The starting design is an 80-residue helical minibinder that lays its first two helices against a TonB C-terminal domain-containing protein from Betaproteobacteria.

Target: MESRKDGARHIYERNSARIYKGQLPPLMHAVGVLQVEVDSRGNVRNVNWMRAPSHVPDVMREIERTVRAAAPFPAPVRMGGVTYTDVWLWDKSGNFQLDTLTEGQRSK

Starting design: SRELIRLQNIMVHQAAKVMYKNEPSKDKELNRLFDQLIEAIAKGQVRRAIRVGIKLVLKYGSPESRRIARRVAREYKALQ

Predicted structure:
Amino acid sequence: MESRKDGARHIYERNSARIYKGQLPPLMHAVGVLQVEVDSRGNVRNVNWMRAPSHVPDVMREIERTVRAAAPFPAPVRMGGVTYTDVWLWDKSGNFQLDTLTEGQRSK
Amino acid sequence: SRELIRLQNIMVHQAAKVMYKNEPSKDKELNRLFDQLIEAIAKGQVRRAIRVGIKLVLKYGSPESRRIARRVAREYKALQ
Repeated sequence: MESRKDGARHIYERNSARIYKGQLPPLMHAVGVLQVEVDSRGNVRNVNWMRAPSHVPDVMREIERTVRAAAPFPAPVRMGGVTYTDVWLWDKSGNFQLDTLTEGQRSK
Repeated sequence: SRELIRLQNIMVHQAAKVMYKNEPSKDKELNRLFDQLIEAIAKGQVRRAIRVGIKLVLKYGSPESRRIARRVAREYKALQ
């Protein structure tokens, strides 16, 4: 199985201007869990919400667009494909973090 | 307030760790709690998000996450 970090780093590299740097945004707007199914060539086969932020469909559409625009994804040579799963943490400005790479929130 | 938003974000981060470790979830109660958390965040219901997040993490979180949830619960209570 590909490391979940490979998929997350790939999205970050393609979207660096939209990454909320540092701790989680002060006014989080949407949280969801998304699966991105990638074939052996790195093409996006499917994008599936495990936990959709369904009350904000505009954000759902923008996340899906962001993912598809990042293709091709890294894909393992020895496998028929890979599924990257991550938690999307989206603020009201349209910047985001992925849980795999988040710096978290200060507890104190 | 900013302090309540900070507590919400801490609990969302800890809940995210649970979601990743338990994916795909077949536990109906876990699914219900995540659905409630996601809804609360989308609707700006900060206090609800904190309470749901604490419940979720206390039940399903790692020992470290549960310690964090207990601390957040104390801070939340002090702000009420």

Helix 1 sets Val12, Ala16 and Met19 on a hydrophobic patch that includes target Met28, Val33 and Val87. Helix 2 follows target Arg51, Pro53 and His55, then tucks Ile41 against Met28, His29 and Val31. All structures and outcomes here are computed predictions, untested at the bench. Each step edits the parent sequence, meaning the best design so far.

## Step 1: Along helix 1

R6N, M19V and Y20E together underperform the parent sequence in silico. Glu20 forms a salt bridge with target Arg4 but sits near the like charges of Asp86 and Asp99. The shorter Val19 only grazes target Val33, giving up Arg51 and Val87. Repulsion and lost packing may outweigh the new bridge.

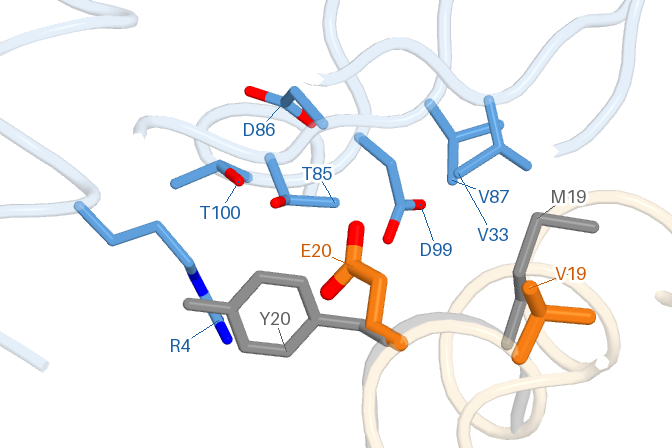
Y20E and M19V, with old side chains gray, new ones orange and target residues blue, including Arg4, Val33, Asp86 and Asp99. These views use one predicted model apiece and draw its polar contacts as dashes; the description keeps to bonds found in a majority of the models.

## Step 2: Positions 5, 10 and 39

I5F, I10R and E39K underperform badly, leaving no reliable placement. The original residues touch target Pro26, Gln105 and His55, respectively. Added bulk or positive charge could be responsible.

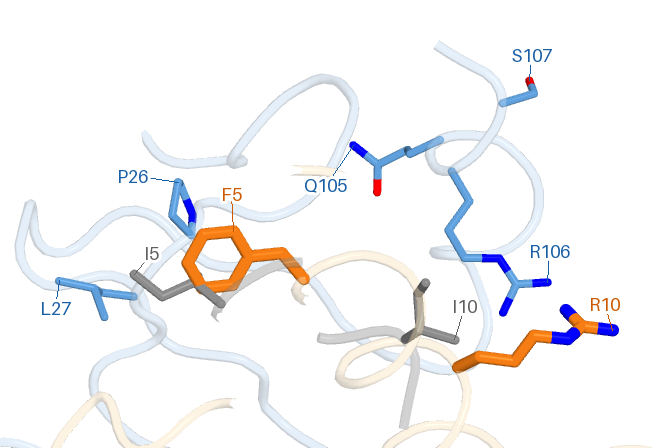
I10R and I5F beside target Pro26, Leu27, Gln105 and Arg106.

## Step 3: Positions 24, 34 and 75

With P24W, F34D and E75Q, the design underperforms by far and its docking becomes uncertain. Of the replaced residues, only Phe34 has a substantial contact, against target Arg51. Aspartate complements that charge but cannot supply the ring's broad surface.

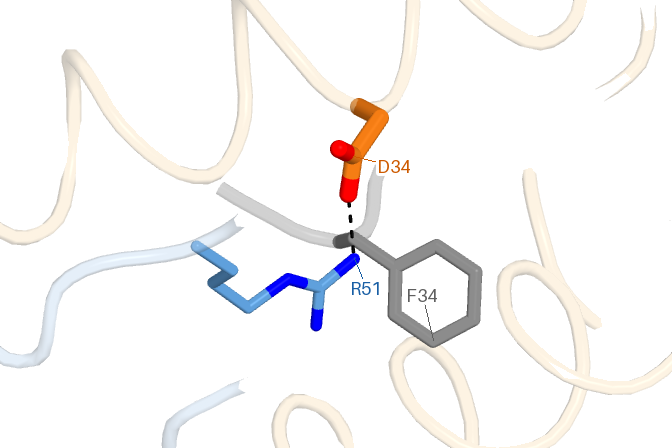
F34D next to target Arg51.

## Step 4: Positions 13 and 42

H13I with A42Q greatly underperforms. In the parent sequence, His13 rests on target Gly104 and Ala42 skims His29 and His55. Losing polarity at 13 or crowding 42 might matter, but there is no dependable complex to inspect.

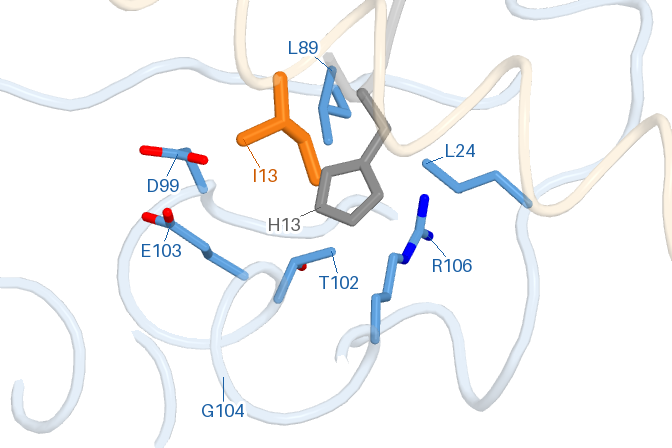
H13I among target Leu24, Asp99 and Gly104.

## Step 5: Positions 20, 39 and 41

Y20Q, E39Q and I41V underperform heavily in silico, without a credible binding mode. They remove the ring that hydrogen-bonds to target Arg4, neutralize the charge beside His55 and trim the side chain against Met28. These effects cannot be separated here.

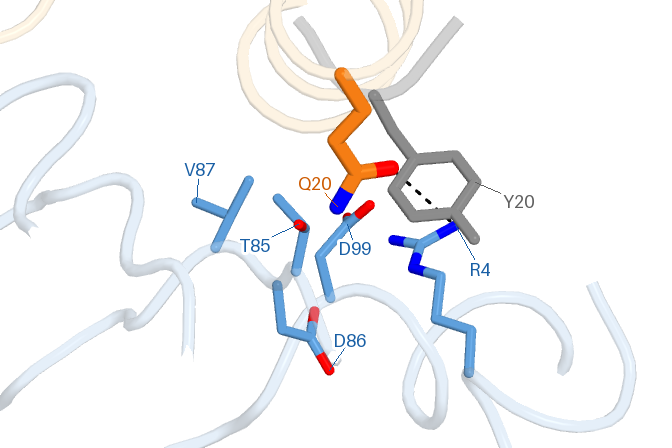
Y20Q near target Arg4, Thr85 and Val87.

## Step 6: Positions 12, 24 and 38

Combining V12L, P24A and I38Y gives a design that underperforms severely and cannot be placed reliably. Binder Val12 meets target Met28 and Ile38 meets Pro53, so larger replacements may hold the helices off the surface.

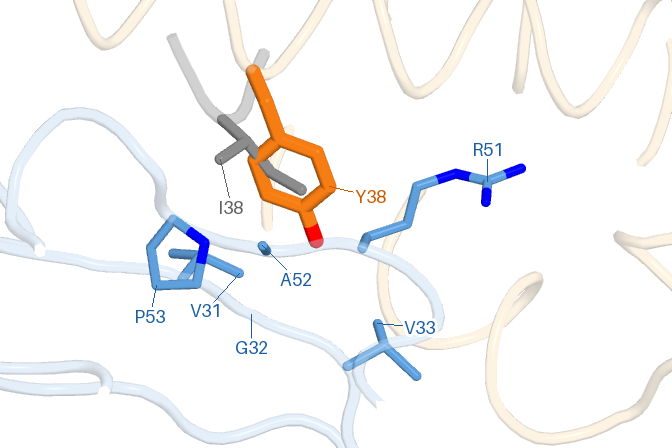
I38Y beside target Val31, Arg51 and Pro53.

## Step 7: Positions 24 and 41

P24H and I41F underperform by a wide margin, with the complex unresolved. A rigid ring may not fit where Ile41 nestles against target Met28, His29 and Val31. Binder Pro24 has no lasting contact, though it could stiffen its loop.

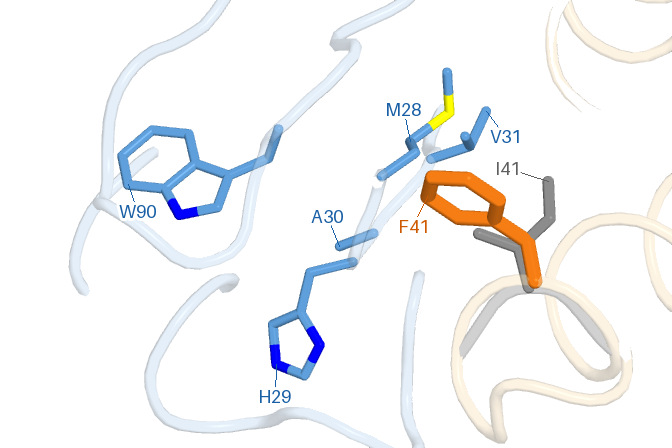
I41F laid onto the parent pose, near target Met28, His29 and Val31.

## Step 8: Along helix 2

D35N with K43R underperforms sharply and yields no trustworthy pose. Neither original residue touches the target steadily, so the contacts do not explain this result.

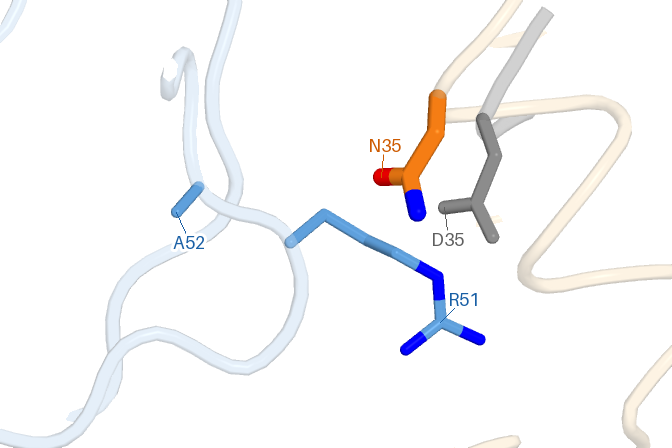
D35N near target Arg51 and Ala52.

## Step 9: Positions 16 and 38

The A16D and I38M variant greatly underperforms, with no convincing placement. Binder Ala16 lies against target Val87 and Asp99, where aspartate would probably face both a greasy surface and a like charge. Met38 also alters the residue touching target Pro53.

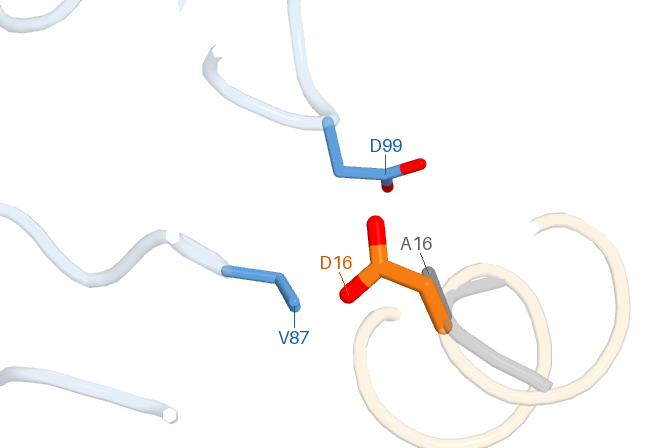
A16D laid onto the parent pose, beside target Val87 and Asp99.

## Step 10: Positions 13, 41 and 64

H13Q, I41V and E64K outperform the parent sequence in silico, and all three carry forward. Gln13 still touches target Gly104, Val41 keeps isoleucine's partners, and Lys64 makes no persistent contact. Binder Ile10 leaves target Gln105, while new salt bridges join binder Lys17 to target Asp99 and binder Glu23 to target Arg51. The gain may therefore reflect a subtle reseating, with no single edit isolated. I41V also appears in step 5, suggesting its companions caused that loss.

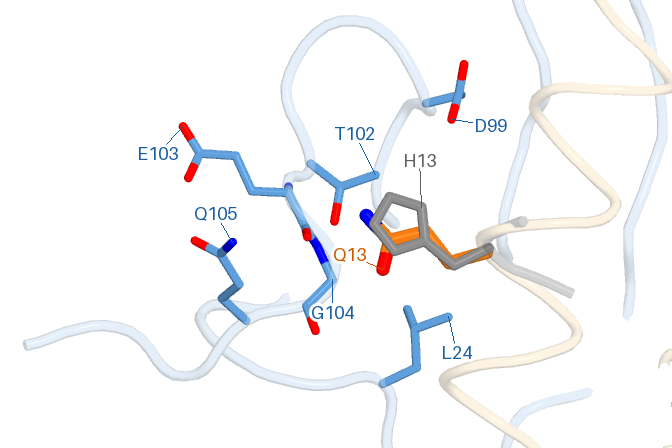
H13Q among target Leu24, Asp99 and Gly104.

## Step 11: Positions 12, 38 and 42

Against the new parent sequence, V12I, I38F and A42L underperform badly, and docking is unreliable. All three add bulk, and binder Val12 and Ile38 already share target Val31, so crowding is plausible.

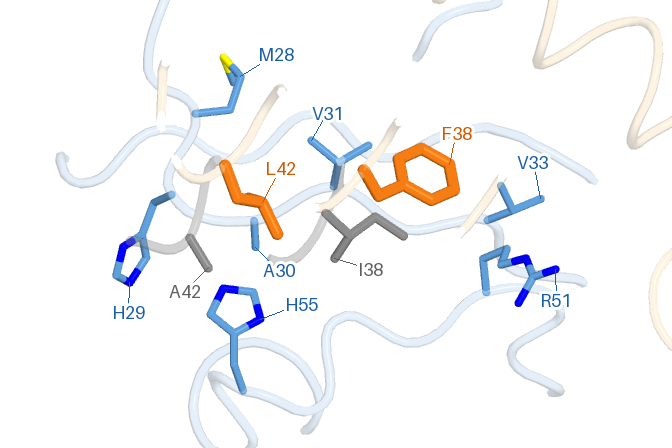
I38F and A42L near target His29, Val31, Arg51 and His55.

## Step 12: Positions 23 and 34

E23K with F34L outperforms in silico and becomes the parent sequence. Position 23 surrenders its salt bridge to target Arg51, and lysine instead lies across Val33, Met50 and Thr85, where its long aliphatic stem may fit well. Leu34 retains contact with Arg51. Binder Asp35 also loses a bridge to Arg51, and Pro24 leaves target Met50, so those contacts seem dispensable. Either edit could drive the gain.

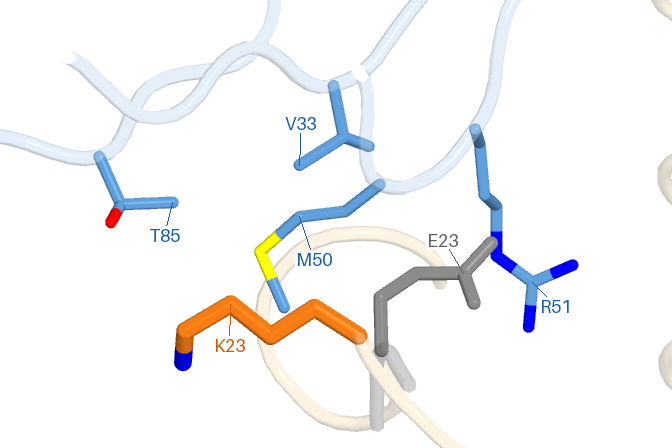
E23K beside target Val33, Met50, Arg51 and Thr85.

## Step 13: Positions 12, 34 and 41

V12F, L34F and V41N underperform severely, giving no well-defined complex. Both valines touch target Met28; one becomes bulky and the other polar. These seem likelier causes than restoring Phe34, which earlier parent sequences accommodate.

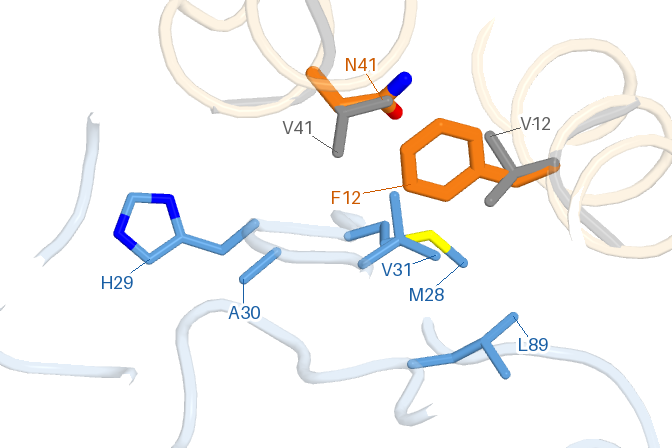
V12F and V41N laid onto the parent pose, near target Met28, His29 and Val31.

## Step 14: Positions 12, 20 and 68

With V12A, Y20F and I68N, the design underperforms. Ala12 only brushes target Met28 and Val31, which valine covers. Phe20 keeps target Arg4 and Thr85 but loses Val87. Asn68 gains contact with target Arg106, yet such peripheral additions apparently cannot offset thinner hydrophobic packing.

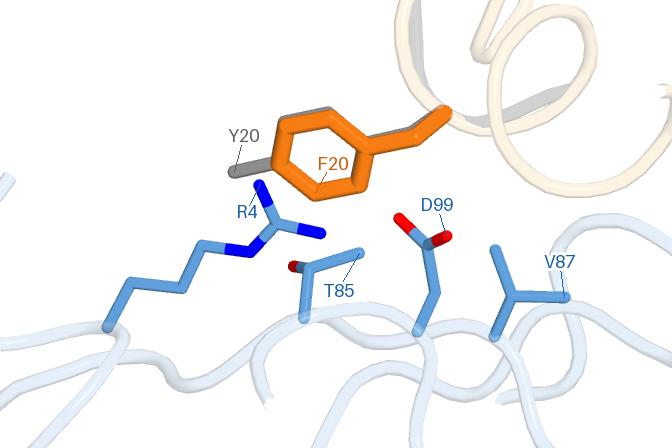
Y20F beside target Arg4, Thr85 and Val87.

## Step 15: Three lysines

K17Y, K23Q and K43N underperform by a large margin. Tyr17 cannot maintain the salt bridge to target Asp99, Gln23 trades Val33 and Thr85 for Arg51, and Asn43 loses a faint contact with His55. Binder Asp35 regains its bridge to Arg51, but the lysine contacts seem to matter more.

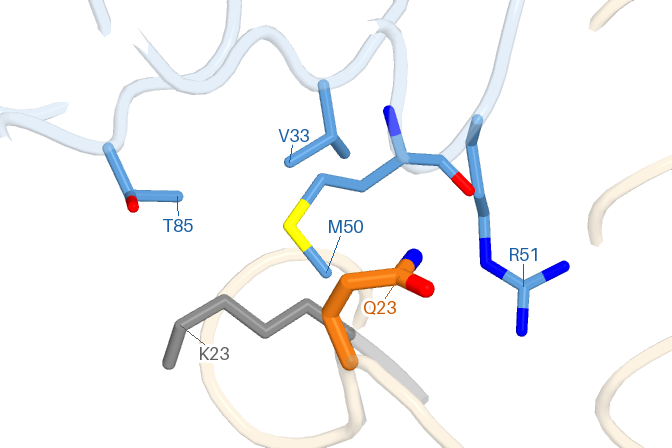
K23Q among target Val33, Met50, Arg51 and Thr85.

## Step 16: Positions 16 and 34

A16G and L34Y underperform in silico. Tyr34 adds hydrogen bonds to the target backbone at Val31, Arg51 and Ala52. However, Gly16 loses alanine's fit against target Val87 and Asp99, and binder Met19 slips off Val31 and Val33. The missing methyl, or glycine's tendency to loosen helices, may outweigh those bonds.

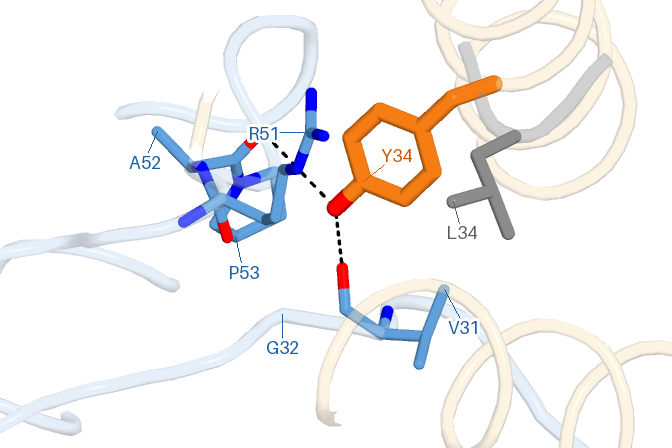
L34Y near target Val31, Arg51 and Ala52.

## Step 17: Positions 9 and 34

N9D with L34F underperforms heavily, and the binder shifts. Asn9 hydrogen-bonds to the backbone of target Pro25, a donor role that charged aspartate cannot fill. Neither new residue holds a steady contact, and binder Tyr20 leaves target Arg4 and Thr85. The lost bond may help set the helix's position.

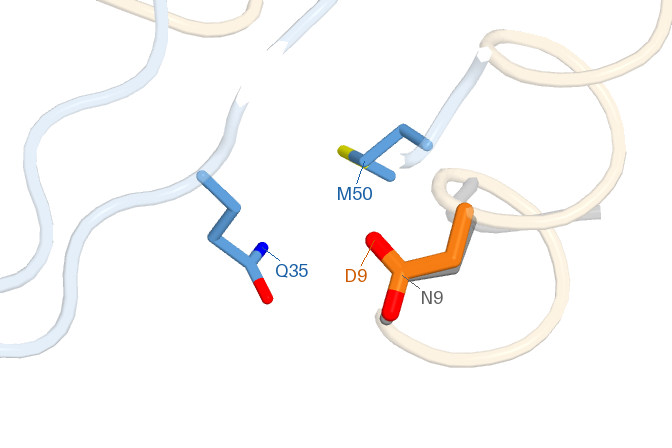
N9D with the old binder laid onto the new pose, near target Gln35 and Met50.

## Step 18: Positions 19, 31 and 39

Together, M19F, N31Q and E39H greatly underperform, with no dependable arrangement. Flexible Met19 fits among target Val31, Val33 and Val87, which a ring may struggle to do. The other edits could disturb the hydrogen bond to target Arg51 and the contact with His55.

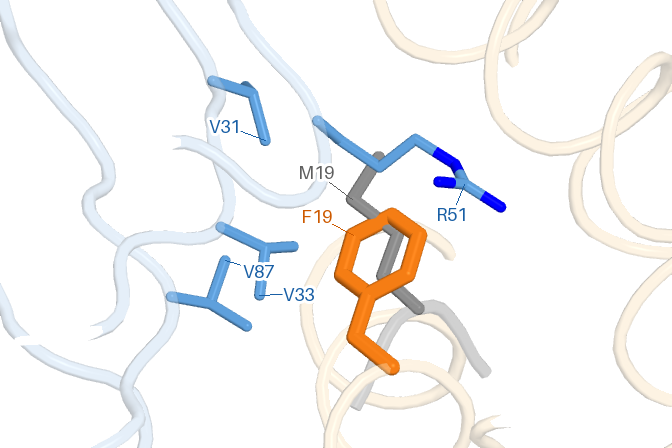
M19F among target Val31, Val33, Arg51 and Val87.

## The resulting design

The best design comes from step 12 and carries H13Q, E23K, F34L, I41V and E64K. It far outperforms the start in silico, with a confidently predicted interface.

Final design: SRELIRLQNIMVQQAAKVMYKNKPSKDKELNRLLDQLIEAVAKGQVRRAIRVGIKLVLKYGSPKSRRIARRVAREYKALQ

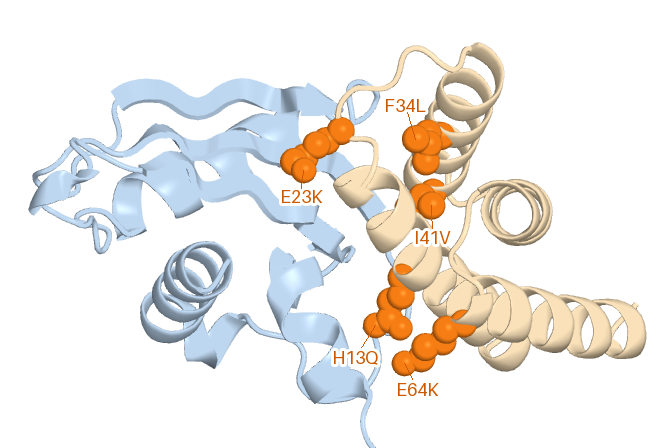
The final complex, with the target pale blue, the binder pale orange and side chains differing from the start as orange spheres.

## What this target wants

Because the edits come in groups, preferences at individual positions are inferences. The predictions favor modest aliphatic side chains over the target's hydrophobic patch: Val12 and Val41 against Met28, Ala16 against Val87, and flexible Met19 across the valines. Binder Leu34 and Ile38 extend that packing to target Arg51 and Pro53.

Around this core, they favor amides at binder positions 9, 13 and 31. In the final model, Asn9 hydrogen-bonds to the target's Pro25 backbone, Gln13 to Gln97 and Arg106, and Asn31 to Arg51. Binder Lys17 supplies positive charge for target Asp99, Tyr20 spreads its ring over Arg4, Thr85 and Val87, and Lys23 reaches Val33 and Met50.

The predictions disfavor acids at 9, 16, 20 and 34, extra bulk at 12, 38 and 42, rings at 19 and 41, and shrinking 12, 16 or 19. Extra hydrogen bonds or salt bridges do not appear to compensate for disturbing the hydrophobic fit.